Interviewer: The target is a DUF4351 domain-containing protein from Nonomuraea.

Target sequence: MGMQTYPYQGEYAESLLAEGEARGEAKGLLKILGVRGIAVPDEVRERIMACEDPAVVDGWLDRAFTVDSVEELFA

Starting minibinder: MDAIDRLIEFFEERPQKSFAARLLIKYLKAVKKNGGSSSKILSKEVLLALAENIDSDRMREAIERVAERL

Predicted structure:
């Protein structure tokens, strides 16, 4: 079963760009946490990398500069 | 003008397509909101880590100069 519909080409390109932004922000988030010595369990790492909404990851990034544990990212 | 403000202006005056540059700007703005050069979240280690992924030599060197003074 393979019914597939695409939005307009412009909207599809915009969706790919948002996905790329979320991926880049997630990598940056994990880098910041690593440099700061914050432990990141594999489950949390996968959650962060799986997020496709750059606004959500952006919110986590804002907290990443100040938190002392990964739980504080999601509070 | 604070050194953090100067860095923000420097990066915002240049067209930046790199996510690394946008992430750096985000960090600098957080630092500005939290006391600028006196901020507790200003970290040499974070600045240098963010600089690693900056492709522009000029941008990377500007960050490194600020980090060296910490």
């Amino acid at each position: 079963m393979g019914m597939q519909t695409y939005p307009y080409q412009g909207e599809y390109a915009e969706s790919l760009l948002a996905e790329g932004e979320a991926r880049g922000e997630a990598k940056g988030l994990l880098k910041i946490l690593g440099v700061r010595g914050i432990a990141v369990p594999d489950e949390v790492r996968e959650r962060i990398m799986a997020c496709e909404d750059p606004a959500v990851v952006d919110g986590w990034l804002d907290r990443a500069f100040t938190v002392d544990s990964v739980e504080e990212l999601f509070a | 003008m604070d050194a953090i403000d100067r860095l923000i202006e420097f990066f915002e005056e240049r067209p930046q397509k790199s996510f690394a540059a946008r992430l750096l700007i985000k960090y600098l703005k957080a630092v500005k909101k939290n006391g600028g050069s006196s901020s507790k979240i200003l970290s040499k280690e974070v600045l240098l880590a963010l600089a690693e992924n900056i492709d522009s030599d000029r941008m990377r060197e500007a960050i490194e100069r600020v980090a060296e003074r910490l």

Designer: Every structure and every effect on binding discussed here is computed, not measured.

Interviewer: The first variant is p.Leu50Phe, in the binder's third helix, where leucine rests against target Ile32. What happens?

Designer: The modelled interface deteriorates. Phenylalanine still meets Ile32, but binder Ala49 and Glu52 lose their backbone hydrogen bond and salt bridge, respectively, to target Lys31. The ring may push these neighbours out of place. The starting design remains the template, the one new variants are built on and compared with.

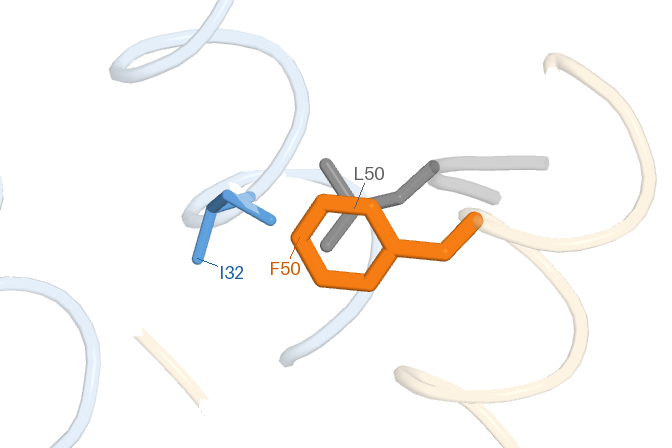
The p.Leu50Phe substitution beside target Ile32, with the old side chain gray, the new one orange and the target blue. These views use one predicted model apiece and draw its polar contacts as dashes; only those that persist from model to model count as bonds in the text.

Interviewer: What about p.Phe19Leu/p.Tyr27Phe/p.Asn53Lys? Phe19 covers target Gly24, Tyr27 meets target Phe65, and Asn53 grazes target Lys31.

Designer: The calculation strongly disfavors it and cannot place the binder reliably. With three simultaneous substitutions, none can be singled out as the cause.

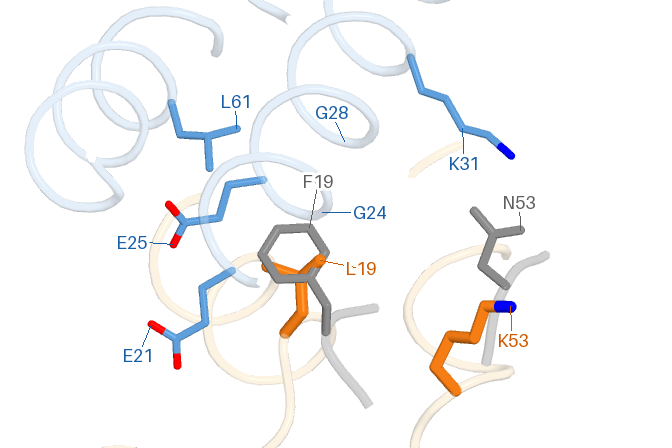
Substitutions p.Phe19Leu/p.Asn53Lys, with target residues including Gly24 and Lys31.

Interviewer: And p.Tyr27Leu alone, replacing the second-helix ring that contacts target Phe65?

Designer: The modelled interaction gets much weaker, with no dependable binding arrangement. Leucine is hydrophobic, but probably lacks the reach and flat face that tyrosine offers Phe65.

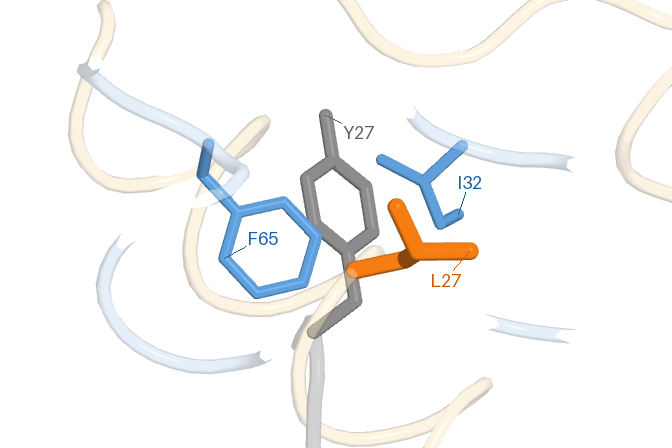
The p.Tyr27Leu substitution with target Ile32 and Phe65.

Interviewer: Next is p.Ala30Leu/p.Leu50Phe/p.Glu52Arg. Ala30 touches target Phe65, Leu50 touches target Ile32, and Glu52 pairs with target Lys31.

Designer: This is disfavored by the calculation, and the binder's placement is uncertain. Arginine could repel Lys31, and p.Leu50Phe is already unfavorable alone, but their contributions here cannot be separated.

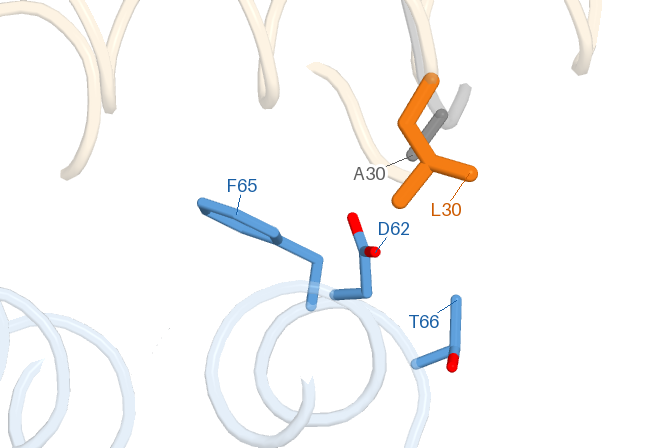
The p.Ala30Leu substitution with target Asp62, Phe65 and Thr66.

Interviewer: Binder Leu23, in the second helix, lies against target Gly28 and Leu61. How does p.Leu23Phe fare?

Designer: The modelled interaction gets weaker. The ring touches the same residues, so the contacts alone don't explain it. It may be too bulky for a spot so close to the target's helices.

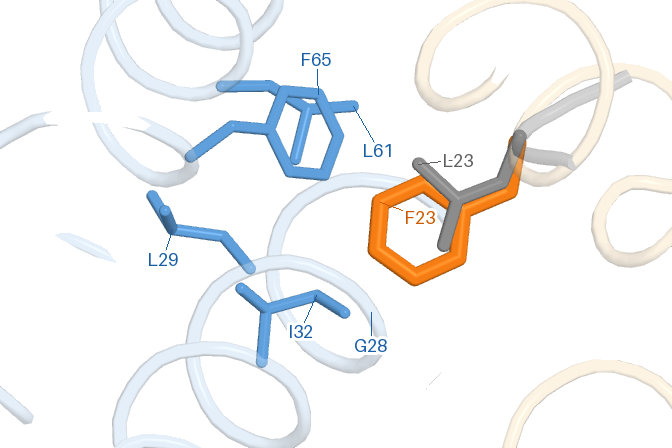
The p.Leu23Phe substitution amid target residues including Gly28 and Leu61.

Interviewer: What does p.Leu23Ile do at that same spot?

Designer: The modelled interface improves, and this variant becomes the template. Ile23 keeps target Leu61 while giving up Gly28. Isoleucine is the same size as leucine but branches nearer the backbone, so the gain plausibly comes from shape.

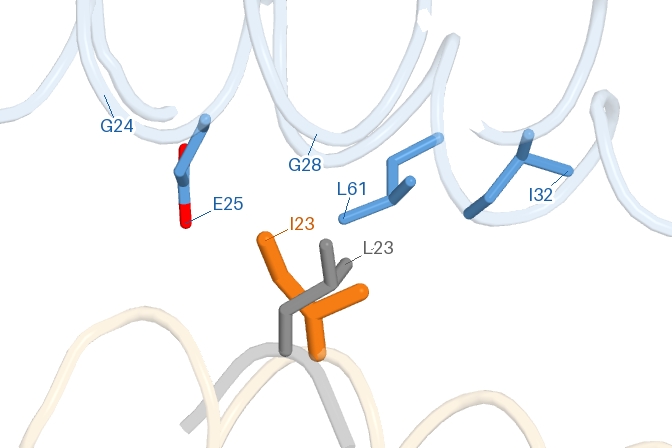
The p.Leu23Ile substitution amid target residues including Gly28 and Leu61.

Interviewer: Binder Glu45, in the third helix, only brushes target Val35. What about p.Glu45Pro?

Designer: The modelled interface is essentially unchanged, so the template stays. Proline brushes Val35 just as lightly, suggesting that this peripheral position contributes little.

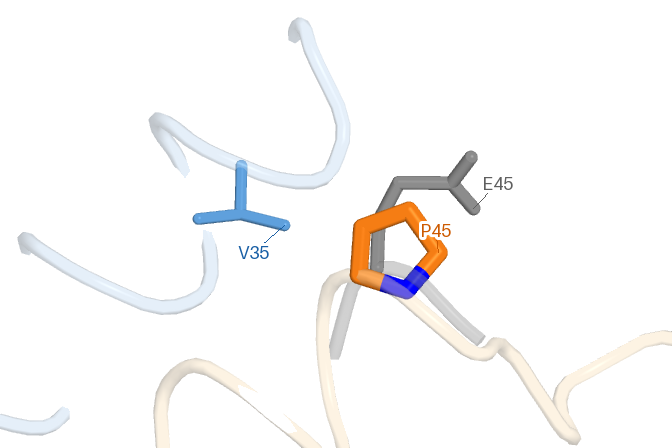
The p.Glu45Pro substitution near target Val35.

Interviewer: And p.Tyr27Ala, at the tyrosine that leans on target Phe65?

Designer: The modelled interface deteriorates sharply, and no reliable placement emerges. As with leucine here, the likely problem is losing a broad surface against Phe65.

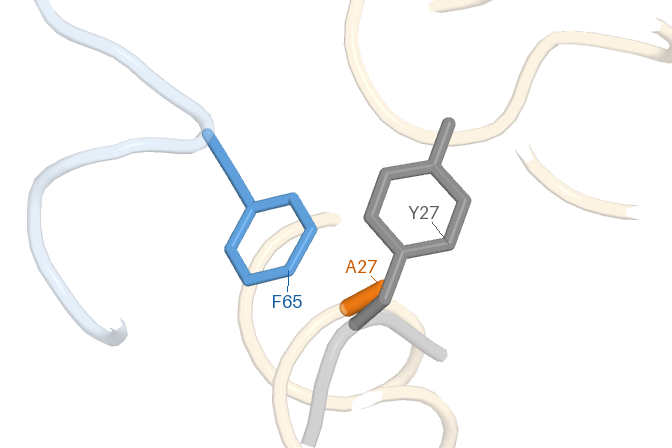
The p.Tyr27Ala substitution beside target Phe65.

Interviewer: Binder Ala49 touches target Lys31 and hydrogen-bonds to it through the backbone. What follows from p.Ala49Leu?

Designer: The calculation has no real preference, and the template is kept. Leucine reaches target Lys31, Ile32 and Val35, but the hydrogen bond disappears, as do binder Leu50's contact with Ile32 and binder Glu52's salt bridge. Gains and losses appear to cancel.

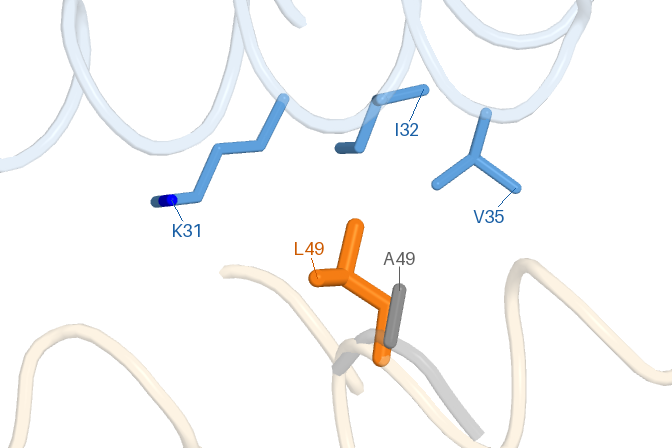
The p.Ala49Leu substitution with target Lys31, Ile32 and Val35.

Interviewer: How about p.Ala30Gly, where the alanine sits against target Phe65?

Designer: The modelled interaction weakens. Glycine makes no consistent target contact. The missing methyl probably matters for packing, and glycine's flexibility may also loosen the second helix.

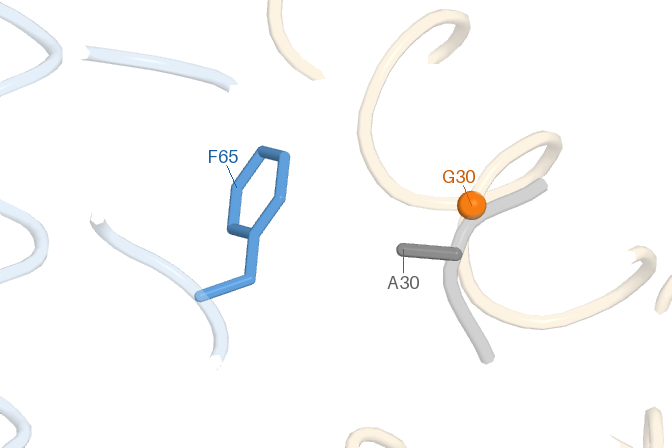
The p.Ala30Gly substitution beside target Phe65.

Interviewer: Now p.Phe11Ala/p.Phe19Leu/p.Glu45Pro. Phe11, in the first helix, has no persistent target contact. In this template Phe19 touches target Glu21 and Gly24, and Glu45 skims target Val35.

Designer: The calculation favors this variant, and all three substitutions join Ile23 in the template. Leu19 lies against target Gly24 and Glu25, Ala11 stays out of contact, and Pro45 still skims Val35. The proline makes little difference alone, and Leu19 also appears in an earlier, strongly disfavored combination, so the credit goes to the set.

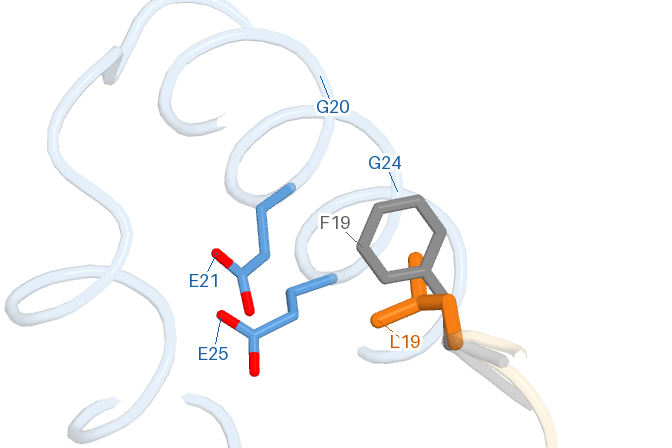
The p.Phe19Leu substitution with target Gly20, Glu21, Gly24 and Glu25.

Interviewer: Binder Leu50 still contacts target Ile32. What does p.Leu50Val do?

Designer: The modelled interaction holds about level, and the template keeps leucine. Valine hardly reaches Ile32, while binder Arg22 gains a salt bridge to target Glu25. Position 50 seems to tolerate shrinking better than enlargement.

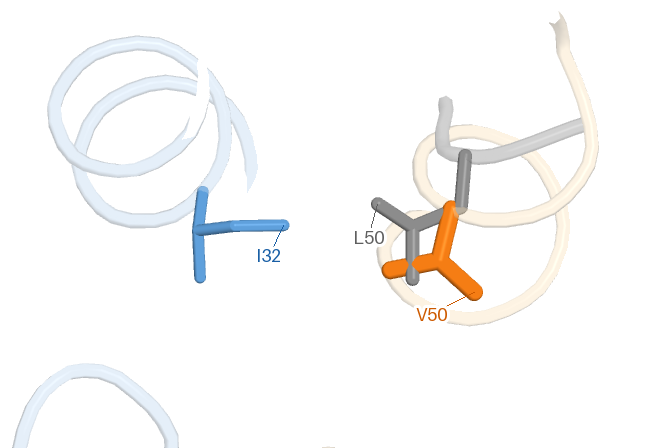
The p.Leu50Val substitution beside target Ile32.

Interviewer: Consider p.Leu19Tyr/p.Lys26Leu/p.Ile41Val. Leu19 meets target Gly24 and Glu25. Lys26 forms salt bridges with target Asp58 and Asp62 and lies along Leu61 and Phe65. Ile41, in a loop, touches target Thr66.

Designer: The modelled interface deteriorates. Tyr19 keeps the same partners, and Val41 only grazes target Phe65 and Thr66. Leu26 retains the hydrophobic contacts but cannot form salt bridges. Elsewhere, binder Arg22 gains bridges to target Glu25 and Asp58, and binder Ala49 loses contact with target Val35. The missing lysine charge is a plausible cause, though this variant doesn't isolate it.

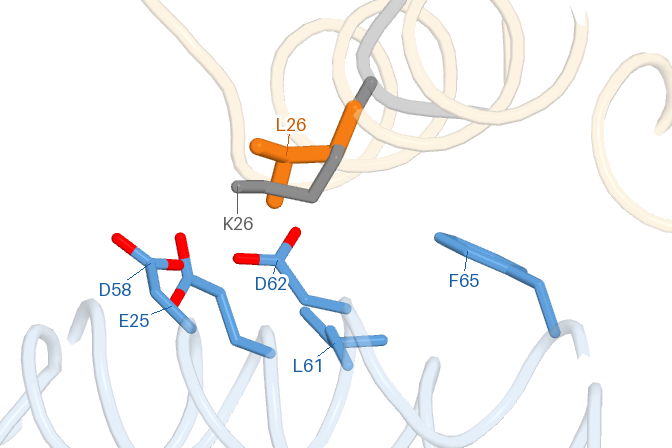
The p.Lys26Leu substitution with target Glu25, Asp58, Leu61, Asp62 and Phe65.

Interviewer: And p.Lys26Glu alone, at the lysine that bridges those two target aspartates?

Designer: It is heavily disfavored by the calculation, which yields no trustworthy arrangement of the complex. Glutamate would put a negative charge beside target Asp58 and Asp62, probably turning attraction into repulsion.

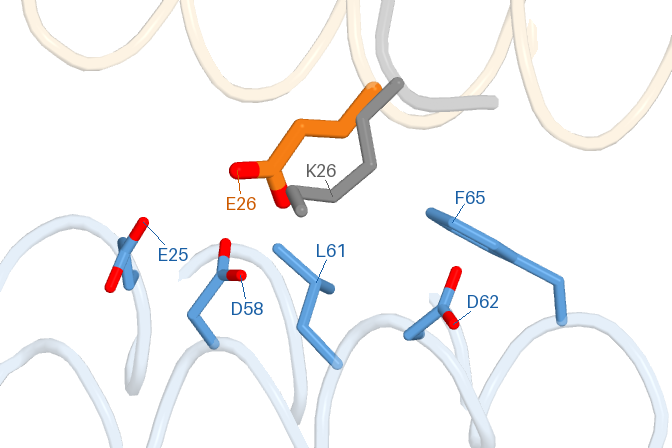
The p.Lys26Glu substitution with target Glu25, Asp58, Leu61, Asp62 and Phe65.

Interviewer: What about p.Leu19Lys, where leucine covers target Gly24 and Glu25?

Designer: The modelled interaction gets weaker. Lysine touches target Glu21 and Gly24 without forming a salt bridge, although binder Arg22 gains one to target Glu25. Glycine leaves the helix backbone exposed, and an uncharged side chain may cover that surface better, despite the acids nearby.

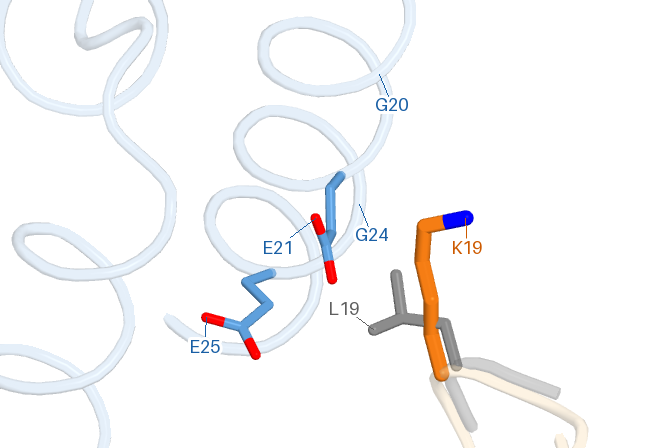
The p.Leu19Lys substitution with target Gly20, Glu21, Gly24 and Glu25.

Interviewer: Binder Ile23 rests on target Leu61. How does p.Ile23Phe fare?

Designer: The modelled interface deteriorates greatly, and the binder shifts. Phe23 touches target Glu25, Gly28, Ile32 and Leu61. Binder Lys26 leaves target Leu61 and Asp62 and pairs with Glu21 and Glu25, while binder Tyr27 gains target Ile32 and binder Leu19 loses Glu25. The ring seems to win its extra contacts by displacing its neighbours from theirs.

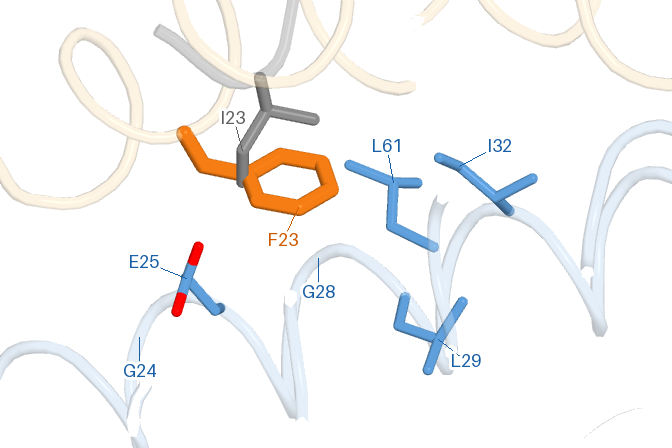
The p.Ile23Phe substitution amid target residues including Glu25, Gly28, Ile32 and Leu61.

Interviewer: And p.Ile23Lys, at the same contact with target Leu61?

Designer: The modelled interaction becomes far weaker. Lys23 still touches Leu61, but binder Leu19 loses target Gly24, and binder Lys26 no longer lies along target Leu61 and Phe65. Binder Val46 picks up Phe65 instead. Burying a charge in this nonpolar spot probably disturbs the surrounding packing.

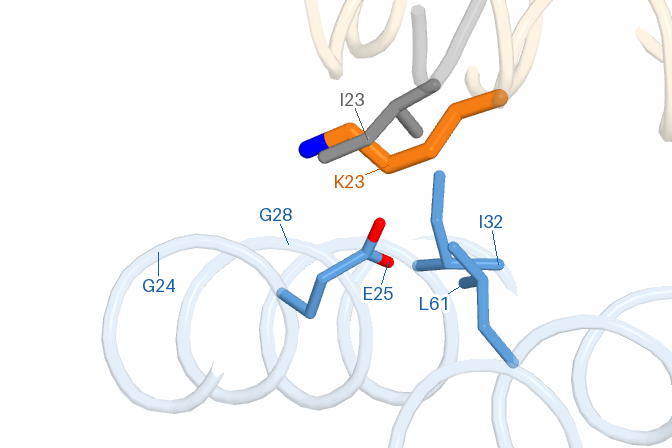
The p.Ile23Lys substitution amid target residues including Gly24, Gly28 and Leu61.

Interviewer: Binder Val46, in the third helix, touches target Arg36. What happens with p.Val46Met?

Designer: The modelled interaction gets stronger, making this the template. Methionine keeps Arg36 and also reaches target Ile32 and Val35. Binder Ala49 gives up its packing against target Lys31 and Val35, and binder Leu50 leaves Ile32. A long, flexible side chain apparently covers this patch well enough to outweigh those losses.

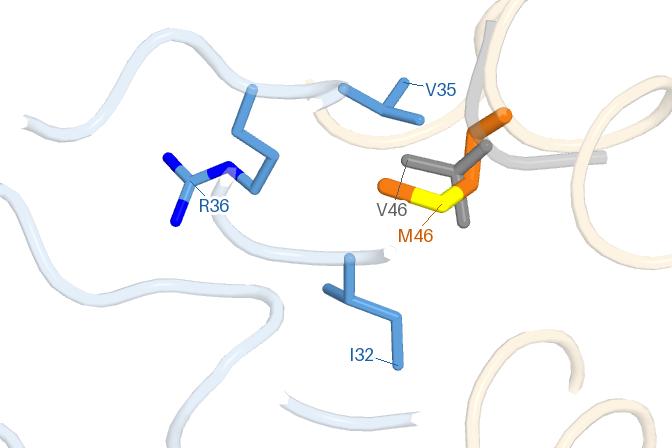
The p.Val46Met substitution with target Ile32, Val35 and Arg36.

Interviewer: Which design comes out best overall?

Designer: The one carrying p.Phe11Ala/p.Phe19Leu/p.Leu23Ile/p.Glu45Pro/p.Val46Met. The calculation strongly favors it over the starting design, and its interface is predicted with confidence.

Final sequence: MDAIDRLIEFAEERPQKSLAARILIKYLKAVKKNGGSSSKILSKPMLLALAENIDSDRMREAIERVAERL

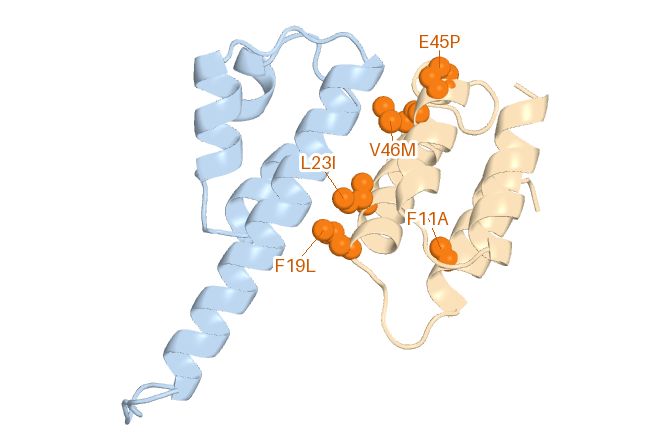
The whole final complex, with the target pale blue, the binder pale orange and the side chains that differ from the start as orange spheres.

Interviewer: So what does this target want from a binder?

Designer: The predictions favor an interface built around the binder's second helix. Lys26 offers a positive tip to target Asp58 and Asp62 and a hydrocarbon stem to Leu61 and Phe65. That same phenylalanine is met by the binder's Tyr27 ring, Ala30 methyl and loop residue Ile41, which also touches target Thr66. At binder position 23, compact, nonpolar isoleucine is preferred against target Leu61. At position 19, leucine suits target Gly24 and Glu25 better than lysine does, while neighbouring binder Arg22 pairs with target Glu21.

On the third helix, the predictions favor methionine at 46, stretching across target Ile32, Val35 and Arg36, with the binder's Ala49 backbone and Glu52 holding target Lys31. Positions 45 and 49 show some tolerance, as does a smaller residue at 50.

They disfavor phenylalanine at binder positions 23 or 50, lysine at 19 or 23, glycine at 30, leucine or alanine in place of Tyr27, and reversing the charge at 26.